# Designing a minibinder against a Pseudomonadota transposase

The target was a transposase from Pseudomonadota, possibly just one domain of it. Its site was a helical stretch where nonpolar side chains were interspersed with polar ones.

Target sequence: MSADFNPNDPFALMRQFWQNATPAGAQPFLPPLSEEEIDRRIAELRVVEGWLTMNLGALSLQIKTLEMQKAALAALKPKGDA

The starting minibinder had 78 residues and could not be placed reliably on the target.

Starting sequence: MSEEERKRIFVERFYRSNKRIYEGLIAGNDAGYKRPKEAAKNMSESIRRSMKSDYKAMMKSIKQDLKDLEEFRKDLLS

Predicted structure:
């Protein structure tokens, strides 16, 4: 009881450190960051990363499509004099 | 073939080609979101909300461009 600094739990400071480094709004009730939990979070973020990469490709194709439309509009413009 | 008919054929081919591209983008974005959406169910609400917002914005942008293409076709053929 008097050893309230918890010398038998060296991870107490680690949990405090992770809680302080976590972005605002992150859940603080979960502190043991096991290797398995970290690996799972990495794998989930890898899936989100792939989704964002797909989004970039879709944006590029949409831009190219608008560029082709712009060229087609220029080709359809009348010479102008009537 | 008349000049007016040549213009109509060109506009229809241009419309059909670009419509197919937009439809492919819509289908590809919709299908490509399914797996990341499922994987994100246990992630933070902030990440899930950001992904959903990106998906919705992209779909809205592509669908608006398709709508503008349809209006452009009508104007050229009128």
């Amino acid at each position: 009881m008097s050893a309230d600094f918890n010398p038998n739990d060296p991870f107490a400071l680690m949990r405090q450190f992770w809680q302080n480094a976590t972005p605002a709004g992150a859940q603080p009730f979960l502190p043991p960051l096991s290797e398995e939990e970290i690996d799972r979070r990495i794998a989930e973020l890898r899936v989100v990363e792939g989704w964002l990469t797909m989004n970039l490709g879709a944006l590029s194709l949409q831009i190219k499509t608008l560029e082709m439309q712009k060229a087609a509009l220029a080709a359809l413009k009348p010479k102008g004099d009537a | 073939m008349s000049e007016e008919e040549r213009k109509r054929i060109f506009v229809e081919r241009f419309y059909r080609s670009n419509k197919r591209i937009y439809e492919g983008l819509i289908a590809g974005n919709d299908a490509g979101y399914k797996r990341p959406k499922e994987a994100a169910k246990n992630m933070s609400e902030s990440i899930r909300r950001s992904m959903k917002s990106d998906y919705k914005a992209m779909m809205k942008s592509i669908k608006q461009d398709l709508k503008d293409l349809e209006e452009f076709r009508k104007d050229l053929l009128s």

All structures and binding effects here were model predictions, and experiments might show otherwise.

## 1. M43H + D65R

Introduced into the starting binder, M43H + D65R was a predicted setback for binding. The swaps made a loop position more polar and reversed a charge in helix 2. Neither design docked reliably, so contacts could not explain the result.

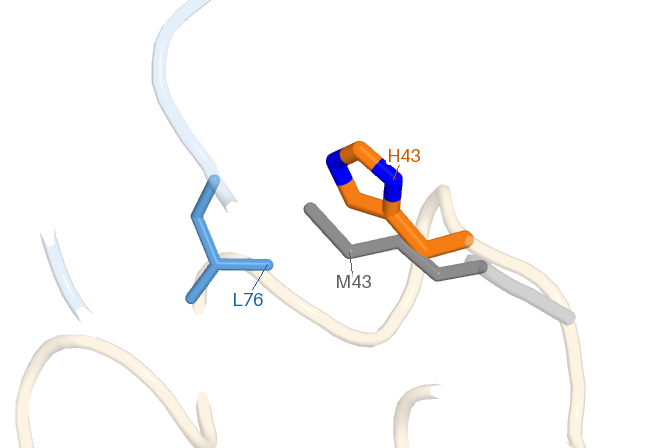
M43H near target L76, with the old binder laid onto the new pose, the old side chain gray, the new one orange and the target residue blue. Dashes in these pictures mark polar contacts in a single prediction; the text goes by what most predictions agree on, which may be fewer bonds.

## 2. R35I + D65M

R35I + D65M yielded a binder expected to grip the target less firmly than the running best, still the starting design. Each helix traded a charged residue for a hydrophobic one, but no dependable binding mode emerged.

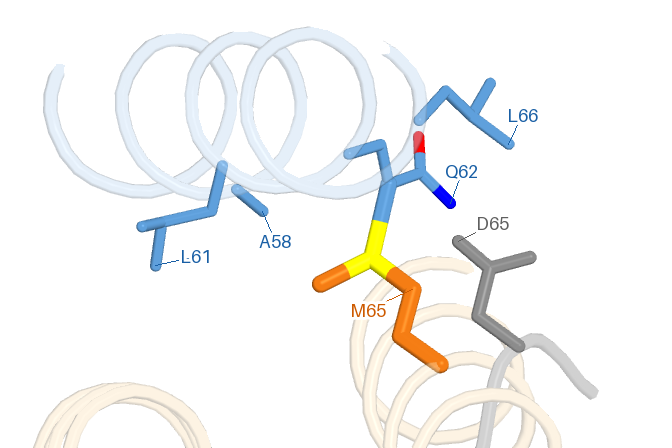
D65M with target A58, L61, Q62 and L66.

## 3. D54L + Y55I

Per the model, D54L + Y55I probably impaired recognition of the target. Aliphatic side chains replaced an acid and an aromatic ring in helix 2. The candidate's placement stayed uncertain, and the starting design was retained.

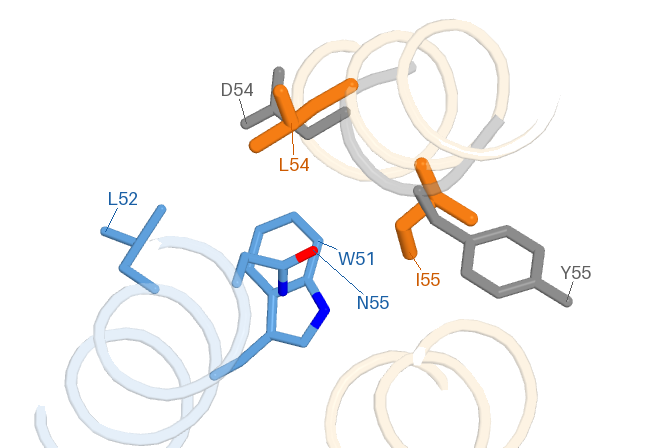
D54L + Y55I with target W51, L52 and N55.

## 4. D54N + F72M

Next came D54N + F72M. It greatly helped predicted binding, and the binder now settled into a defined position. In helix 2, M72 rested against target Q69 and L73, while N54 only grazed target W51, L52 and N55. Flexible methionine may have fitted better than a rigid ring, or removing the charge may have mattered. Both swaps were carried forward.

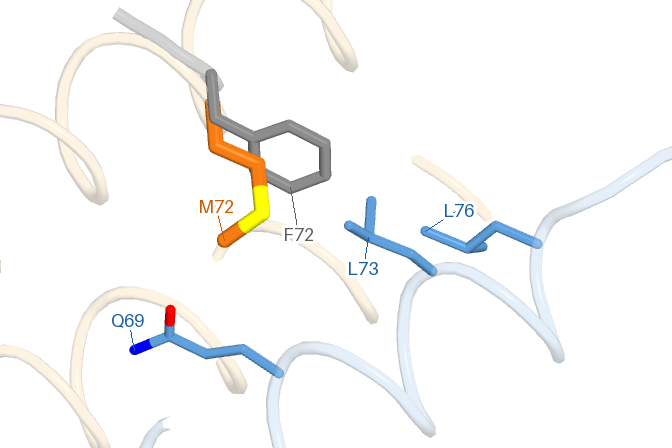
F72M with target Q69, L73 and L76.

## 5. Y22L + I62L

Y22L + I62L appeared to impair modelled binding severely. In helix 1, Y22 had lain against target T65 and hydrogen-bonded to target Q69, while I62 in helix 2 had brushed target Q62. The candidate no longer docked convincingly. Leucine's lack of a hydroxyl was a plausible cause, though the swaps were not tested separately.

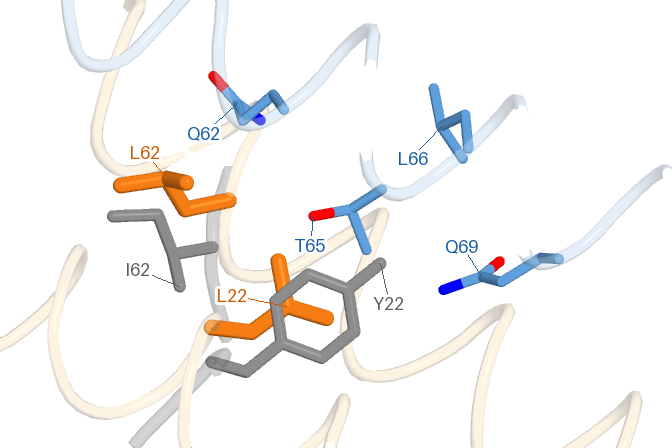
Y22L + I62L with target Q62, T65, L66 and Q69.

## 6. P36Y + S78A

In the prediction, P36Y + S78A likely made the binder tighter than the running best. In helix 1, P36 had touched target V47 and W51. Y36 covered target G50, W51 and M54 and hydrogen-bonded to the backbone of that glycine, whose lack of a side chain may have left room for the ring.

The binder's last residue made no lasting contact as serine or alanine. Elsewhere, binder M58 gained contact with target L59, and binder M43 lost target V48. The pair joined the running best.

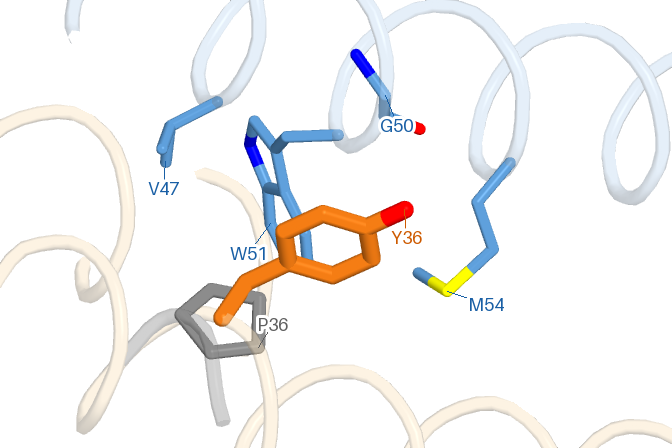
P36Y with target V47, G50, W51 and M54, the old binder laid onto the new pose.

## 7. I21V + L69T

Introduced into this binder, I21V + L69T was a major setback for predicted binding. In helix 1, I21 had spanned target L61 and T65, but the shorter valine reached only the leucine. In helix 2, T69 replaced packing against target Q69 with a hydrogen bond, while binder N18 lost its own bond to that glutamine. The new bond apparently did not offset these losses.

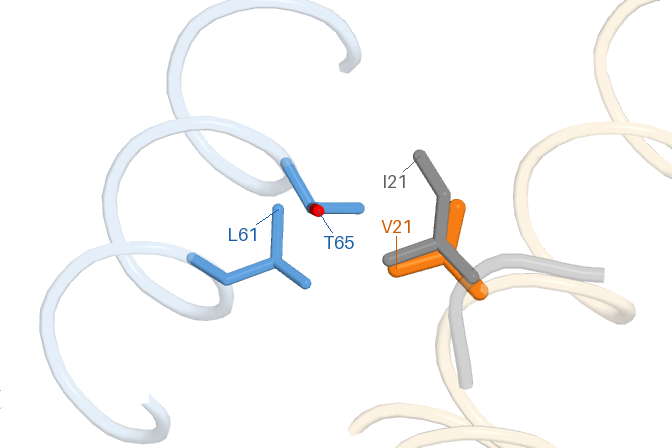
I21V with target L61 and T65.

## 8. I21E + Y55M

I21E + Y55M yielded a binder predicted to grip far less firmly than the running best, with no trustworthy placement. Binder I21 had met target L61 and T65, and Y55 in helix 2 had leaned on target W51. Burying a charge beside leucine is usually costly, but losing the aromatic ring may also have contributed.

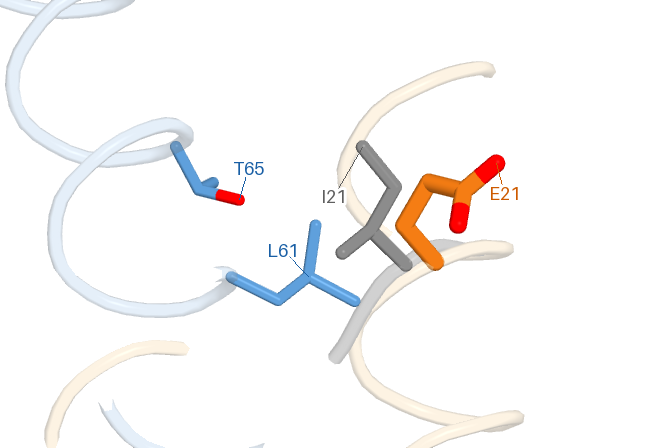
I21E with target L61 and T65, the candidate laid onto the earlier design's pose.

## 9. Y22W + M72W

Per the model, Y22W + M72W probably impaired recognition, and by a wide margin. Binder W22 contacted target Q62, T65 and L66 but lacked tyrosine's hydrogen bond to target Q69. Binder W72 kept only target L73. Binder N18 and L69 also lost target Q69, suggesting that the bulky rings disrupted the cluster around it. A new hydrogen bond from binder S46 to target Q16 did not rescue the candidate.

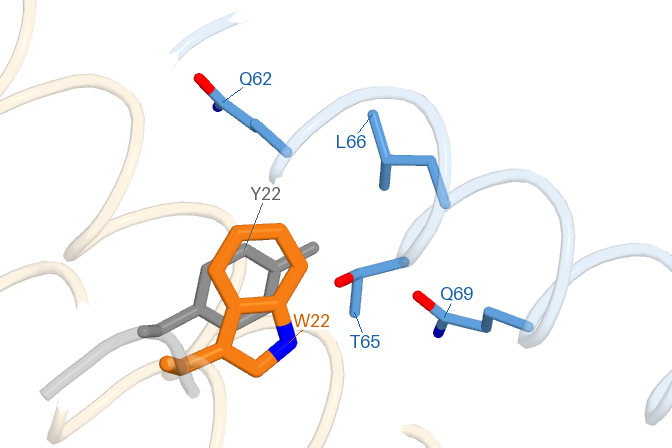
Y22W with target Q62, T65, L66 and Q69.

## 10. N29Y + N54D

Then came N29Y + N54D. It helped predicted binding and became the running best. In helix 1, N29 had only skimmed target M54 and A58. The larger Y29 nestled among target W51, M54, N55 and A58 and hydrogen-bonded to that asparagine, so its ring and hydroxyl seemed to suit the mixed surface.

Binder N54 had by now been touching target F5 and W51 and bonding to target N55. The restored D54 both touched and hydrogen-bonded to target W51. Either swap could have supplied the gain, which came although binder N18 lost contact with target T65.

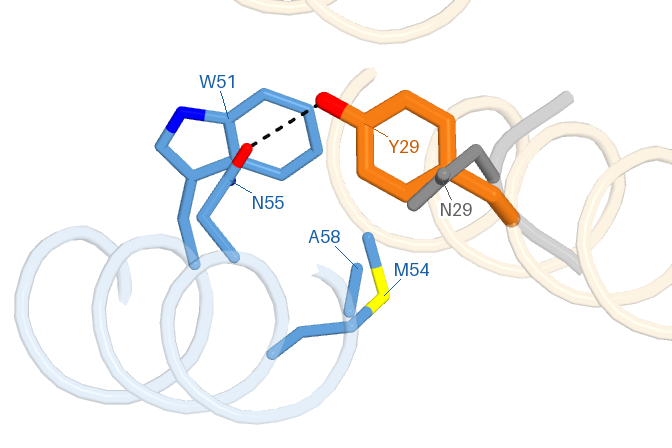
N29Y with target W51, M54, N55 and A58.

## 11. Y29Q + Y36N

Y29Q + Y36N appeared to impair computed binding. Binder Q29 kept the hydrogen bond to target N55 but not the surrounding packing, and binder N36 retained only target W51. Binder L69 also slipped off target Q69. Small amides seemed poor substitutes for the two broad rings.

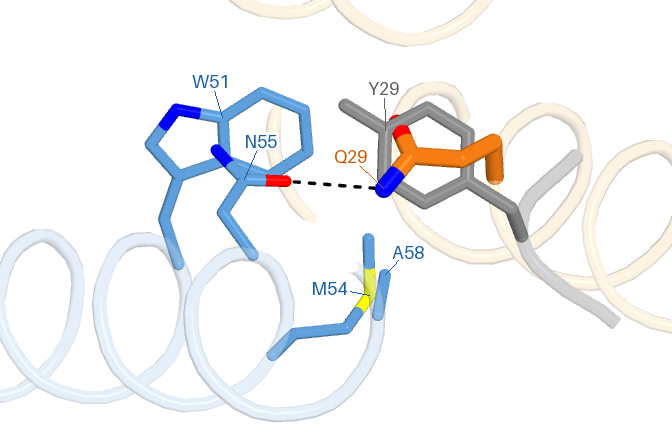
Y29Q with target W51, M54, N55 and A58.

## 12. L25S + L76V

As modelled, L25S + L76V likely made the binder neither tighter nor looser, and the running best stood. In helix 1, L25 had sat against target A58 and L61, whereas serine hardly reached the latter. In helix 2, V76 made only faint contact with target L73 and L76, which leucine had pressed against. New contacts from binder F14 to target M68 and binder I47 to target F17 may have compensated.

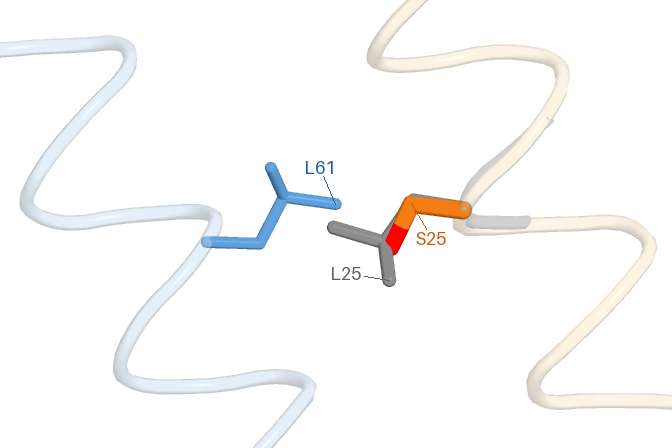
L25S with target L61, the old binder laid onto the new pose.

## 13. Y36L + M58V

Introduced into the running best, Y36L + M58V was a predicted setback for binding. Binder L36 kept target W51 and M54 but lost both packing and hydrogen bonding at target G50. In helix 2, V58 gave up methionine's contact with target L59 and merely grazed target N55 and A58. Binder I21, Y29 and A39 also lost some packing, suggesting a looser fit along helix 1.

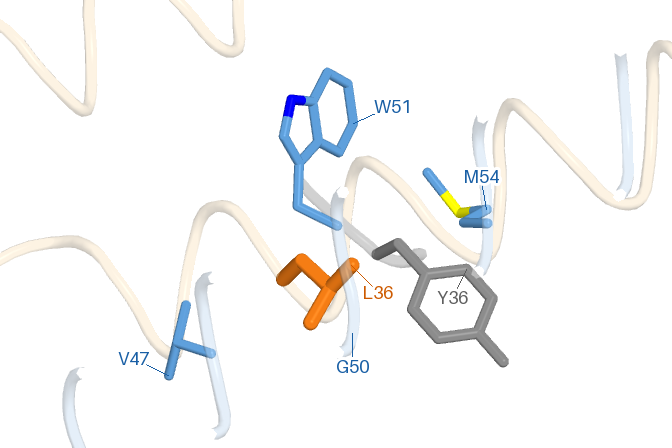
Y36L with target V47, G50, W51 and M54.

## 14. Y36A + M43W

Y36A + M43W yielded a binder expected to grip less firmly than the running best. Binder A36 reached only target W51, and binder A39 lost target V47. In the loop, W43 met target E44 and V47 as methionine had, so its bulk apparently did not make up for the missing tyrosine.

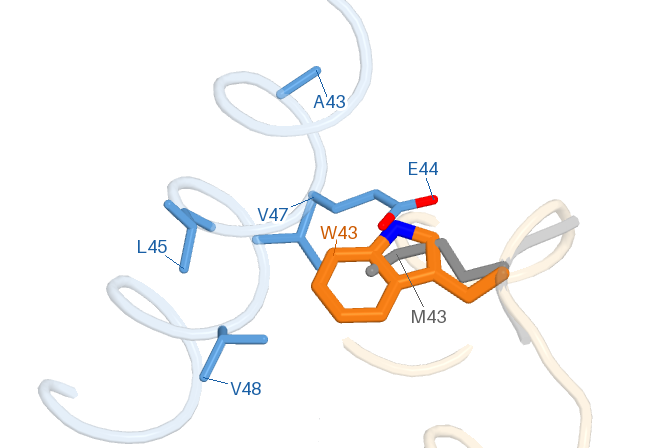
M43W with target A43, E44, L45, V47 and V48, the old binder laid onto the new pose.

## 15. Y36N + M43F

Per the model, Y36N + M43F probably impaired recognition of the target. Binder N36 held target W51 but lost target G50 and M54, while binder F43 preserved the loop's contacts with target E44 and V47. Again, an aromatic loop residue did not seem to offset the smaller footprint on helix 1.

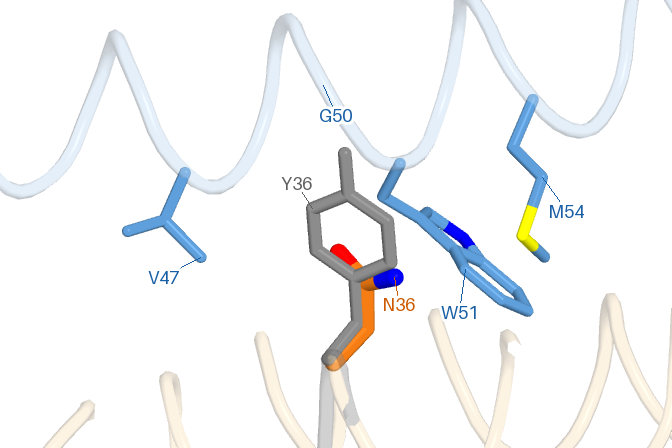
Y36N with target V47, G50, W51 and M54.

## 16. G32L + D54I

G32L + D54I appeared to impair predicted binding. In helix 1, L32 sat more fully against target M54 than glycine had. However, binder I54 lost aspartate's hydrogen bond and only brushed target W51, L52 and N55. Binder Y29 lost target M54, perhaps crowded by the leucine, and binder I21 and L69 lost target T65 and Q69, respectively.

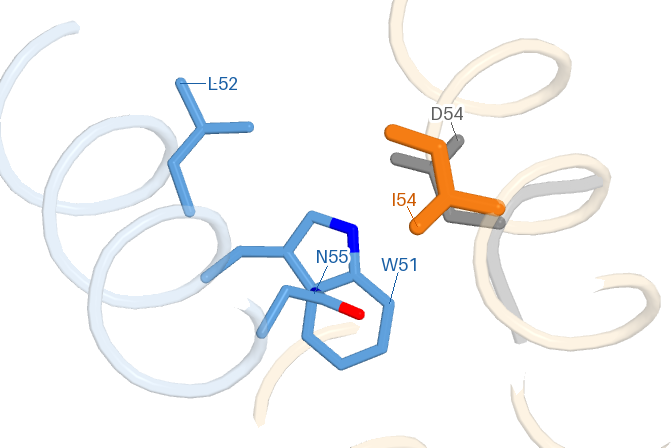
D54I with target W51, L52 and N55.

## The final design

Candidate 10 was the overall best, with far better predicted binding than the start and a confidently modelled interface. It carried N29Y + P36Y + F72M + S78A, with binder position 54 back at aspartate.

Final sequence: MSEEERKRIFVERFYRSNKRIYEGLIAGYDAGYKRYKEAAKNMSESIRRSMKSDYKAMMKSIKQDLKDLEEMRKDLLA

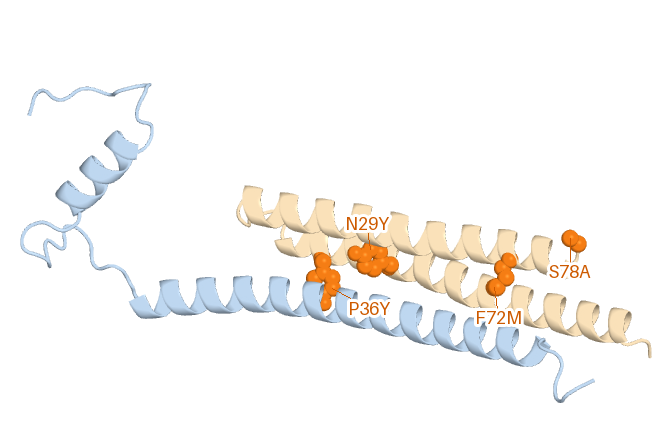
The final complex, with the target pale blue, the binder pale orange and side chains that differ from the start as orange spheres.

## What this target wanted from a binder

Because swaps came in pairs, preferences at single positions remained inferences. The predictions favored tyrosines at binder positions 29 and 36, combining packing around target W51 and M54 with hydrogen bonds to target N55 and the target G50 backbone. Binder D54 gave target W51 a polar partner.

Further along, they favored hydrophobic binder I21 against target L61 and T65, and the long binder M58 against target L59. Binder S61 and D65 hydrogen-bonded to target Q62. Target Q69 took hydrogen bonds from binder N18 and Y22 and packing from binder F14, L69 and M72.

The predictions disfavored pairs of binder swaps that replaced Y22, Y29 or Y36, shortened or charged I21, put tryptophan at positions 22 and 72, or made position 54 aliphatic. Smaller side chains at binder positions 25 and 76 were tolerated together but brought no predicted gain.